Antibody Fv design against L-rhamnose mutarotase

The starting design is an antibody Fv whose heavy chain (HC) and light chain (LC) sit across helices and neighbouring loops of L-rhamnose mutarotase from Microbacteriaceae. All structures and binding outcomes here are computational estimates, not measurements.

Starting design: VH: EVQLVQSGAEVKKPGASVKVSCKASGYTSTINWFHWVRQAPGQGLEWIGGINDVAGYAIYRRKFQGRVTMTADTSTSTVYMELSSLRSEDTAVYYCARQEFWYLEYWGQGTLVTVSS VL: DVQVTQSPSSLSASVGDRVTITCRSSQSVPKQFGKYLLSWYLHKPGKAPQLLIYEASSRASGVPDRFSGSGSGTDFTLTISSLQPEDFATYYCMQSGQHTATFGQGTKVEIK

Target: MPRFCYTFVLLPGTIKQYEQEHAEIWPGVVAAMRRVGVTEFSLFRRDHTVTAYGECTEPIDATFAALDADPENVRWSGHIRSLMHDPLDENGELLFAQEIWRMP

Structure prediction before any mutation:
Amino acid sequence: MPRFCYTFVLLPGTIKQYEQEHAEIWPGVVAAMRRVGVTEFSLFRRDHTVTAYGECTEPIDATFAALDADPENVRWSGHIRSLMHDPLDENGELLFAQEIWRMP
Amino acid sequence: EVQLVQSGAEVKKPGASVKVSCKASGYTSTINWFHWVRQAPGQGLEWIGGINDVAGYAIYRRKFQGRVTMTADTSTSTVYMELSSLRSEDTAVYYCARQEFWYLEYWGQGTLVTVSS
Amino acid sequence: DVQVTQSPSSLSASVGDRVTITCRSSQSVPKQFGKYLLSWYLHKPGKAPQLLIYEASSRASGVPDRFSGSGSGTDFTLTISSLQPEDFATYYCMQSGQHTATFGQGTKVEIK
Repeated sequence: MPRFCYTFVLLPGTIKQYEQEHAEIWPGVVAAMRRVGVTEFSLFRRDHTVTAYGECTEPIDATFAALDADPENVRWSGHIRSLMHDPLDENGELLFAQEIWRMP
Repeated sequence: EVQLVQSGAEVKKPGASVKVSCKASGYTSTINWFHWVRQAPGQGLEWIGGINDVAGYAIYRRKFQGRVTMTADTSTSTVYMELSSLRSEDTAVYYCARQEFWYLEYWGQGTLVTVSS
Repeated sequence: DVQVTQSPSSLSASVGDRVTITCRSSQSVPKQFGKYLLSWYLHKPGKAPQLLIYEASSRASGVPDRFSGSGSGTDFTLTISSLQPEDFATYYCMQSGQHTATFGQGTKVEIK
């Protein structure tokens, strides 16, 4: 099962708001993730750095291409990225980490 | 629906500072970016910088770094731009705009700042 | 720094004419969700700028069908299929970065 991981940094002073937005996450966002085959998704924060980890049933590229086309995910992502410092790389992509090892 | 109302025209001498306000209403988003854009006589639109109202975090165009300060007061739904060490070429109409997604959908009426020697 | 250049700087046209304005960025325009972060604005003296096109080709609410946008990479175009009296204005393209913006120098469309 494919796994994905990406990181981003929150703007100064936004940690409380960021966590509040997820505590009351829009129901359509979870539905959108399930529609594209995301089976697990967790956010981990240390100071202003957030790590997203998830698992999906389809290849990661296809999963995120489908999320990018989902109206509810697009609206949520635009909203939540307002709290982030440079969340995308020079090509407009999330800052995906490479999986370098998995326990057998 | 969304309205941005700016403070009135200002006349300043070279070397002075000006602080322009932009009061926002009619929106429901909890997180907003506001931008300042100016147009000098006979010139095009020029982006000055933007501010996140929740964070109070601003990003300035390099040209204005060190002379511009942007602040936000969420209790009054107002953002401010202060430009210091004014020169005659700073004479312009100054607009605030509210970002929707990554584009500037809502604009204030503009504030004329005249710098005369 | 990104530089955004429009062509032409000005043009004269008659009501009913097809008008084409080009916008070129010095670097590939960023994308988000597969869409270019390039927008077009209309500006008339004494009025605030008005959003016409976002994501290179999507019309903003209330913008007539005669306005269309296209392009990719570094080269983008605004087309007015049949110029109307209210369309005489200055037009700007704008490239967005992550919470930043860069305007083209503008294209003034004048009545012939």

Numbering runs sequentially along each chain, and residues without HC or LC belong to the target. HC I31 lies among Q17, E21, H79, S82 and L83, while HC W33 and HC Y57 meet L11. HC F101 and LC F33 cover the helix around V74, and LC Q32 and LC Q98 reach L88.

1. The first trial combines HC S29R, HC I31H and HC A55L. HC S29 grazes H79, HC I31 spans the helices carrying E21 and H79, and HC A55 skims P12 and T14. Relative to the starting design, these substitutions greatly weaken the predicted association. No reliable placement emerges. Crowding by larger side chains is plausible, but none can be singled out.

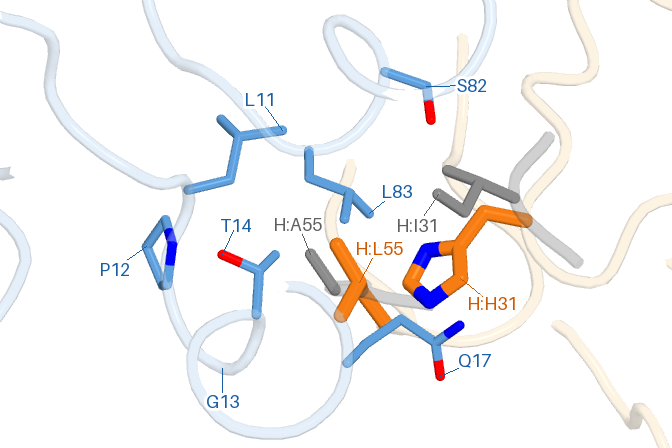
HC I31H and HC A55L near P12, T14, Q17 and L83, with old side chains gray, new ones orange and target residues blue. Only one of the repeated predictions is pictured each time, with dashes for its possible hydrogen bonds; the discussion ignores those that don't recur across predictions.

2. HC W33T comes with LC F33V and LC Q98V. HC W33 contacts L11 and S82, LC F33 contacts D68, V74, S77 and R81, and LC Q98 contacts D86 and L88. In this variant, predicted binding is far weaker than in the starting design. Its position is uncertain, and the smaller side chains may remove too much contact surface.

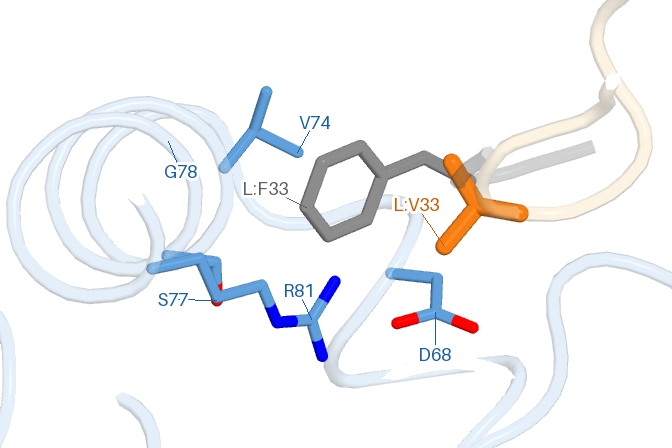
LC F33V beside D68, V74, S77 and R81.

3. HC F101L and LC F33K replace the rings around V74, and LC Q98V replaces a hydrogen-bond partner of the L88 backbone. If these are introduced, binding is expected to weaken sharply. The complex cannot be modelled confidently, so lost aromatic coverage is only a possible cause.

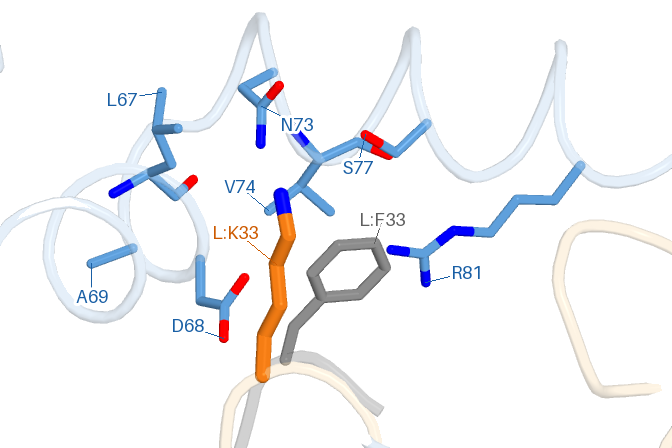
LC F33K overlaid on the earlier pose, near D68, V74, S77 and R81.

4. HC A55Y enlarges a residue that only brushes P12 and T14. With it in place, the binder is predicted to fall far short of the starting design. No dependable pose results, but this lone substitution suggests too little room for a ring beside that loop.

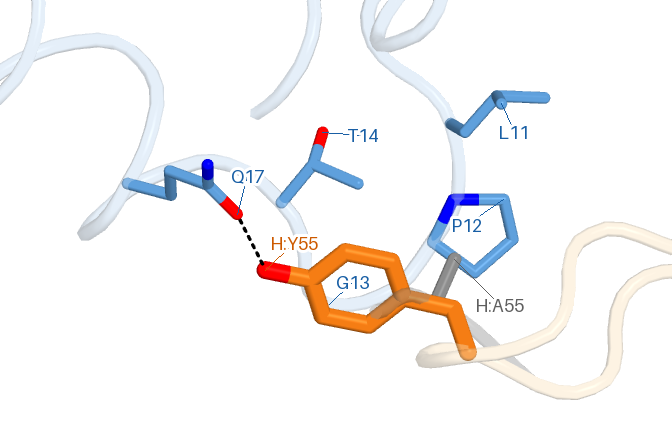
HC A55Y beside P12, G13 and T14.

5. HC W33Y changes the ring that rests against L11 and S82 and hydrogen-bonds to the S82 backbone. After this substitution, the binder is predicted to bind about as before, and tryptophan stays. Tyrosine keeps the S82 interactions but loses L11. Elsewhere, HC T30 and HC N52 gain hydrogen bonds while some contacts with S82 and R81 disappear, so the changes may cancel.

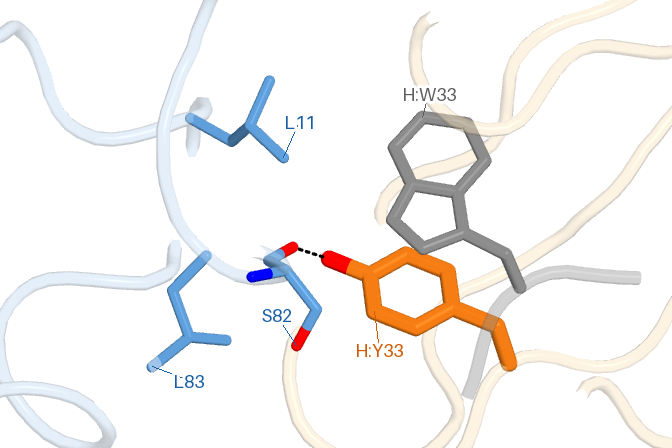
HC W33Y with L11, S82 and L83.

6. This trial makes HC I31Q, HC Y57Q and LC Q32N. HC I31 sits between the helices, HC Y57 lies against L11, P12 and H85, and LC Q32 engages R81 and L88. Relative to the starting design, the computed association is much weaker. No clear binding mode appears, perhaps because the glutamines replace useful nonpolar surface.

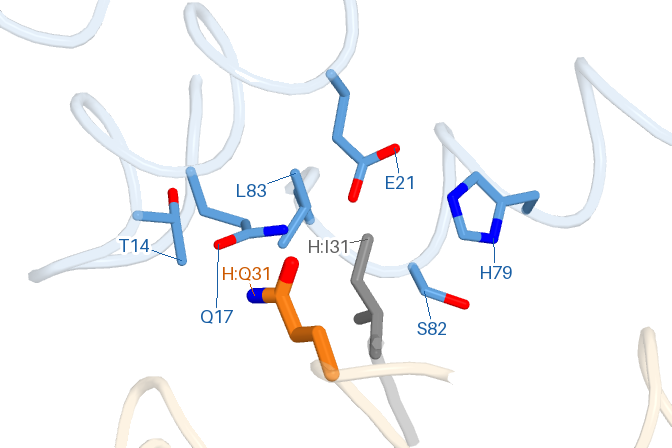
HC I31Q overlaid on the earlier pose, among Q17, E21, H79 and L83.

7. HC Y57N joins HC F101Y and LC K31R. HC Y57 covers L11, P12 and H85, HC F101 meets V74 and G78, and LC K31 just reaches L88 and G92. In this variant, modelled binding is far weaker than at the start. Without a trustworthy structure, contacts cannot explain the loss.

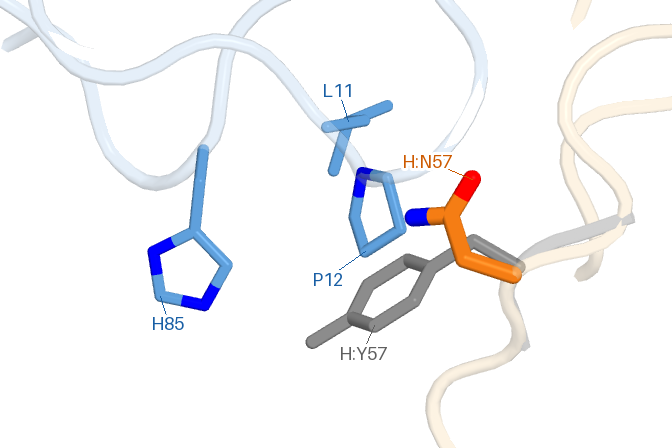
HC Y57N overlaid on the earlier pose, beside L11, P12 and H85.

8. LC Q32D alters a glutamine that hydrogen-bonds to R81 and leans on R81 and L88. If it is introduced, binding is predicted to weaken, leaving the starting design as the best design so far. Aspartate forms a salt bridge with R81 and still touches L88. The charge pair may not repay the cost of stripping water from a carboxylate.

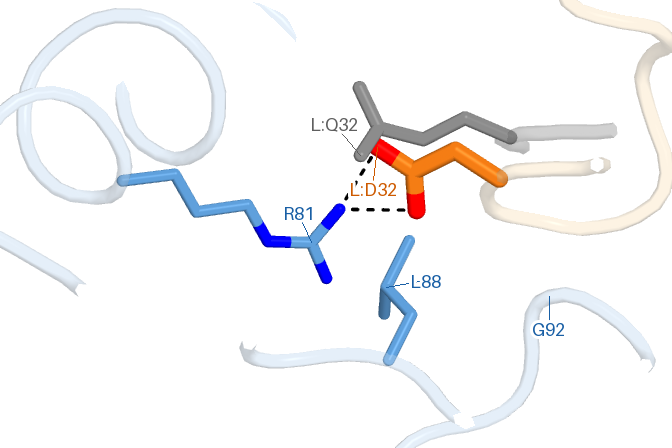
LC Q32D with R81, L88 and G92.

9. HC T30S, HC Y103R and LC Q98Y come together. HC T30 hydrogen-bonds to E21, HC Y103 has no persistent target contact, and LC Q98 touches D86 and L88, bonding to the latter's backbone. With these in place, the binder is predicted to outbind the starting design, and all three carry forward. HC S30 keeps E21 and adds hydrogen bonds to H79 and, through its backbone, Q17. LC Y98 loses the backbone bond but lies along D86, P87 and L88, while HC R103 makes no lasting contact. The new bonds or the ring may help, though no substitution is isolated.

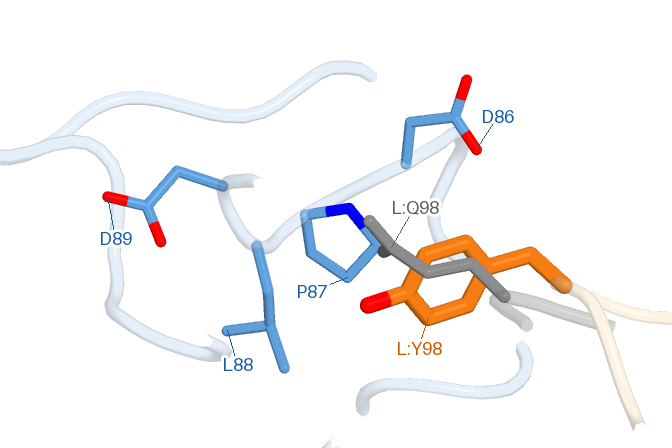
LC Q98Y along D86, P87 and L88.

10. HC I31L moves the branch point of a side chain now touching E21, H79 and L83. After this substitution, the binder is expected to bind far more loosely than the best design so far. Leucine keeps those neighbours and adds Q17, but hydrogen bonds from HC S30 to H79 and LC Q32 to R81 vanish. Isoleucine's shape may help seat the wider interface.

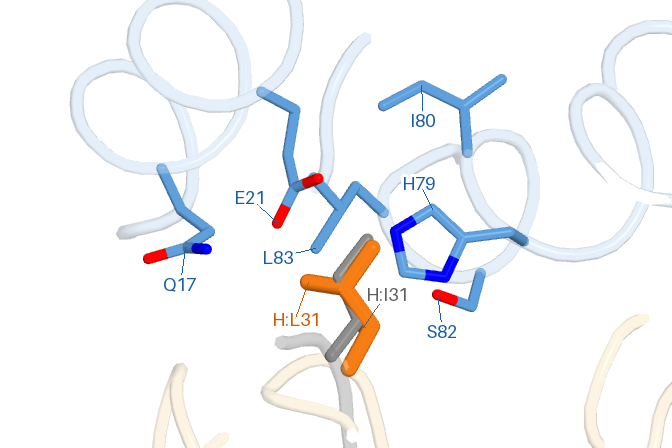
HC I31L among Q17, E21, H79 and L83.

11. LC F33L replaces a ring lying over D68, V74, S77, G78 and R81. Relative to the best design so far, it weakens the predicted association and is dropped. Leucine loses G78 and R81, suggesting that this helix face needs the ring's breadth.

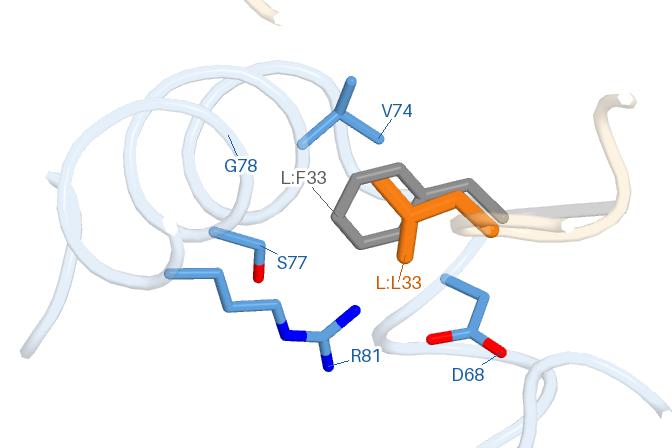
LC F33L against D68, V74, S77, G78 and R81.

12. HC N52L replaces an amide that currently hydrogen-bonds to Q17. In this variant, predicted binding is far stronger than in the best design so far, and the substitution is kept. Leucine nestles against L83 and HC I31 regains Q17, although HC S30 loses its bond to H79. Burying nonpolar surface here is probably worth more than the hydrogen bonds given up.

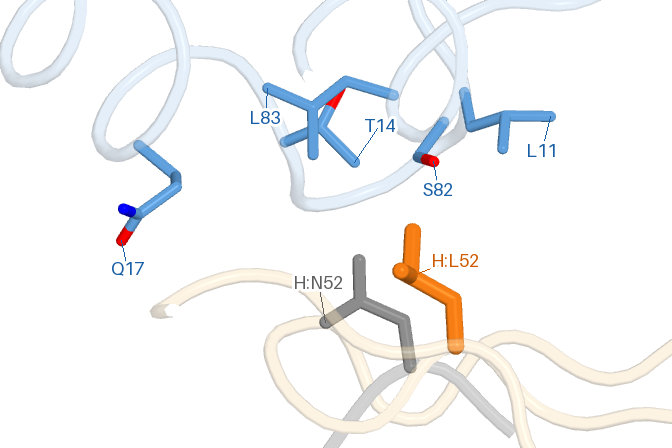
HC N52L near L11, Q17, S82 and L83.

13. LC Q32R accompanies LC G97R and LC Y98N. LC Q32 bonds to R81 and touches L88, while LC G97 has no stable contact. LC Y98 now bonds to the R81 backbone and covers H85, D86 and P87. If these are introduced, binding is expected to weaken, so none is kept. LC R32 retains only L88, LC N98 touches only D86, bonding to its backbone, and LC R97 gains no steady partner. Reduced loop coverage and positive charge near R81 could both contribute.

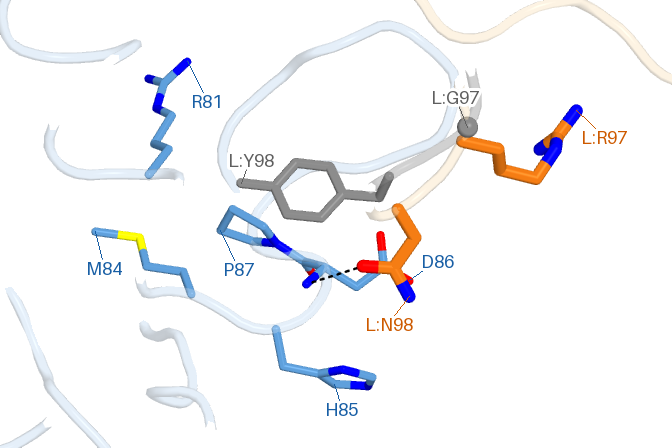
LC Y98N and LC G97R with R81, H85, D86 and P87.

14. LC Q32D is tried in the updated design, where glutamine still engages R81 and L88. With it in place, the modelled binder appears to underperform the best design so far. The R81 salt bridge forms again, but LC Y98 loses H85 and its bond to the R81 backbone. The longer, neutral amide seems to suit both backgrounds better.

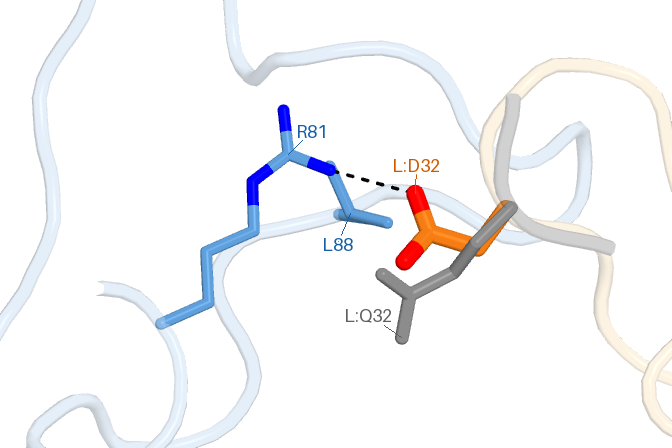
LC Q32D beside R81 and L88.

15. HC S30A is combined with HC Y57W and HC W102R. HC S30 hydrogen-bonds to E21, HC Y57 rests on L11 and P12, and HC W102 grazes R81. After these substitutions, the binder is predicted to bind much more loosely than the best design so far. Alanine loses the E21 bond, while the other two keep similar contacts. Despite gains elsewhere at L11 and L88, HC W33 loses its packing against S82, LC Q32 its R81 bond and LC F33 its D68 contact. The interface may have shifted, with no single substitution clearly responsible.

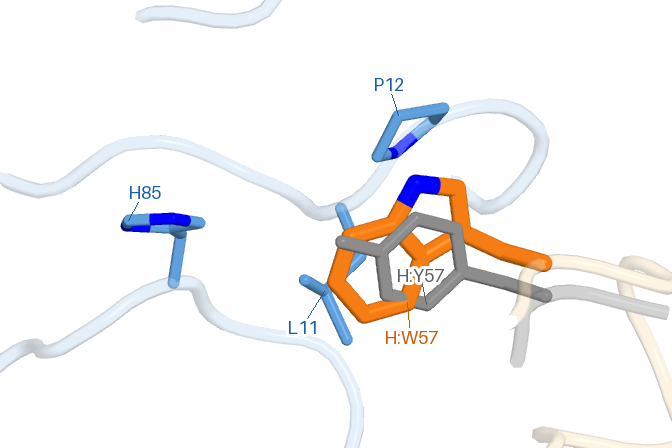
HC Y57W beside L11, P12 and H85.

The best design overall comes from trial 12 and carries HC T30S, HC N52L, HC Y103R and LC Q98Y. Its interface is confidently modelled, and its predicted binding is far stronger than the starting design's.

Final design: VH: EVQLVQSGAEVKKPGASVKVSCKASGYTSSINWFHWVRQAPGQGLEWIGGILDVAGYAIYRRKFQGRVTMTADTSTSTVYMELSSLRSEDTAVYYCARQEFWRLEYWGQGTLVTVSS VL: DVQVTQSPSSLSASVGDRVTITCRSSQSVPKQFGKYLLSWYLHKPGKAPQLLIYEASSRASGVPDRFSGSGSGTDFTLTISSLQPEDFATYYCMQSGYHTATFGQGTKVEIK

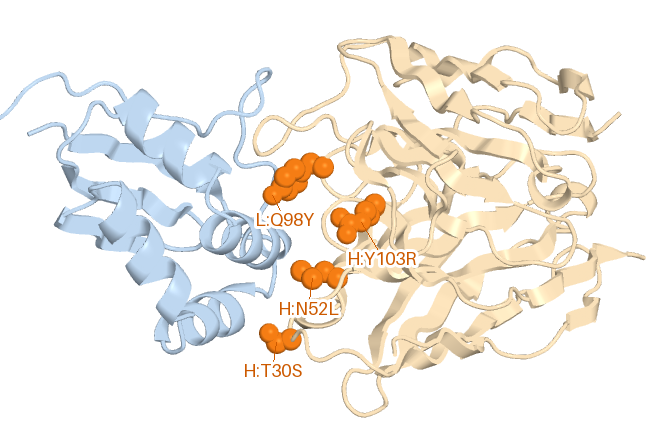
The final complex, with the target pale blue, the binder pale orange and side chains that differ from the start as orange spheres.

Against this target, the predictions favor closely fitted aliphatic side chains around L83: isoleucine at HC 31 and leucine at HC 52. Around these they favor aromatic rings, with tryptophan or tyrosine at HC 33 bonding to the S82 backbone and phenylalanine at LC 33 spanning V74 to R81. Neutral glutamine is the preferred partner for R81 at LC 32. Tyrosines at HC 57 and LC 98, phenylalanine at HC 101 and a hydroxyl facing E21 at HC 30 also look useful, though only on the evidence of combined substitutions. The predictions disfavor bulk at HC 55, leucine at HC 31 or LC 33, and aspartate at LC 32, even when it makes a salt bridge.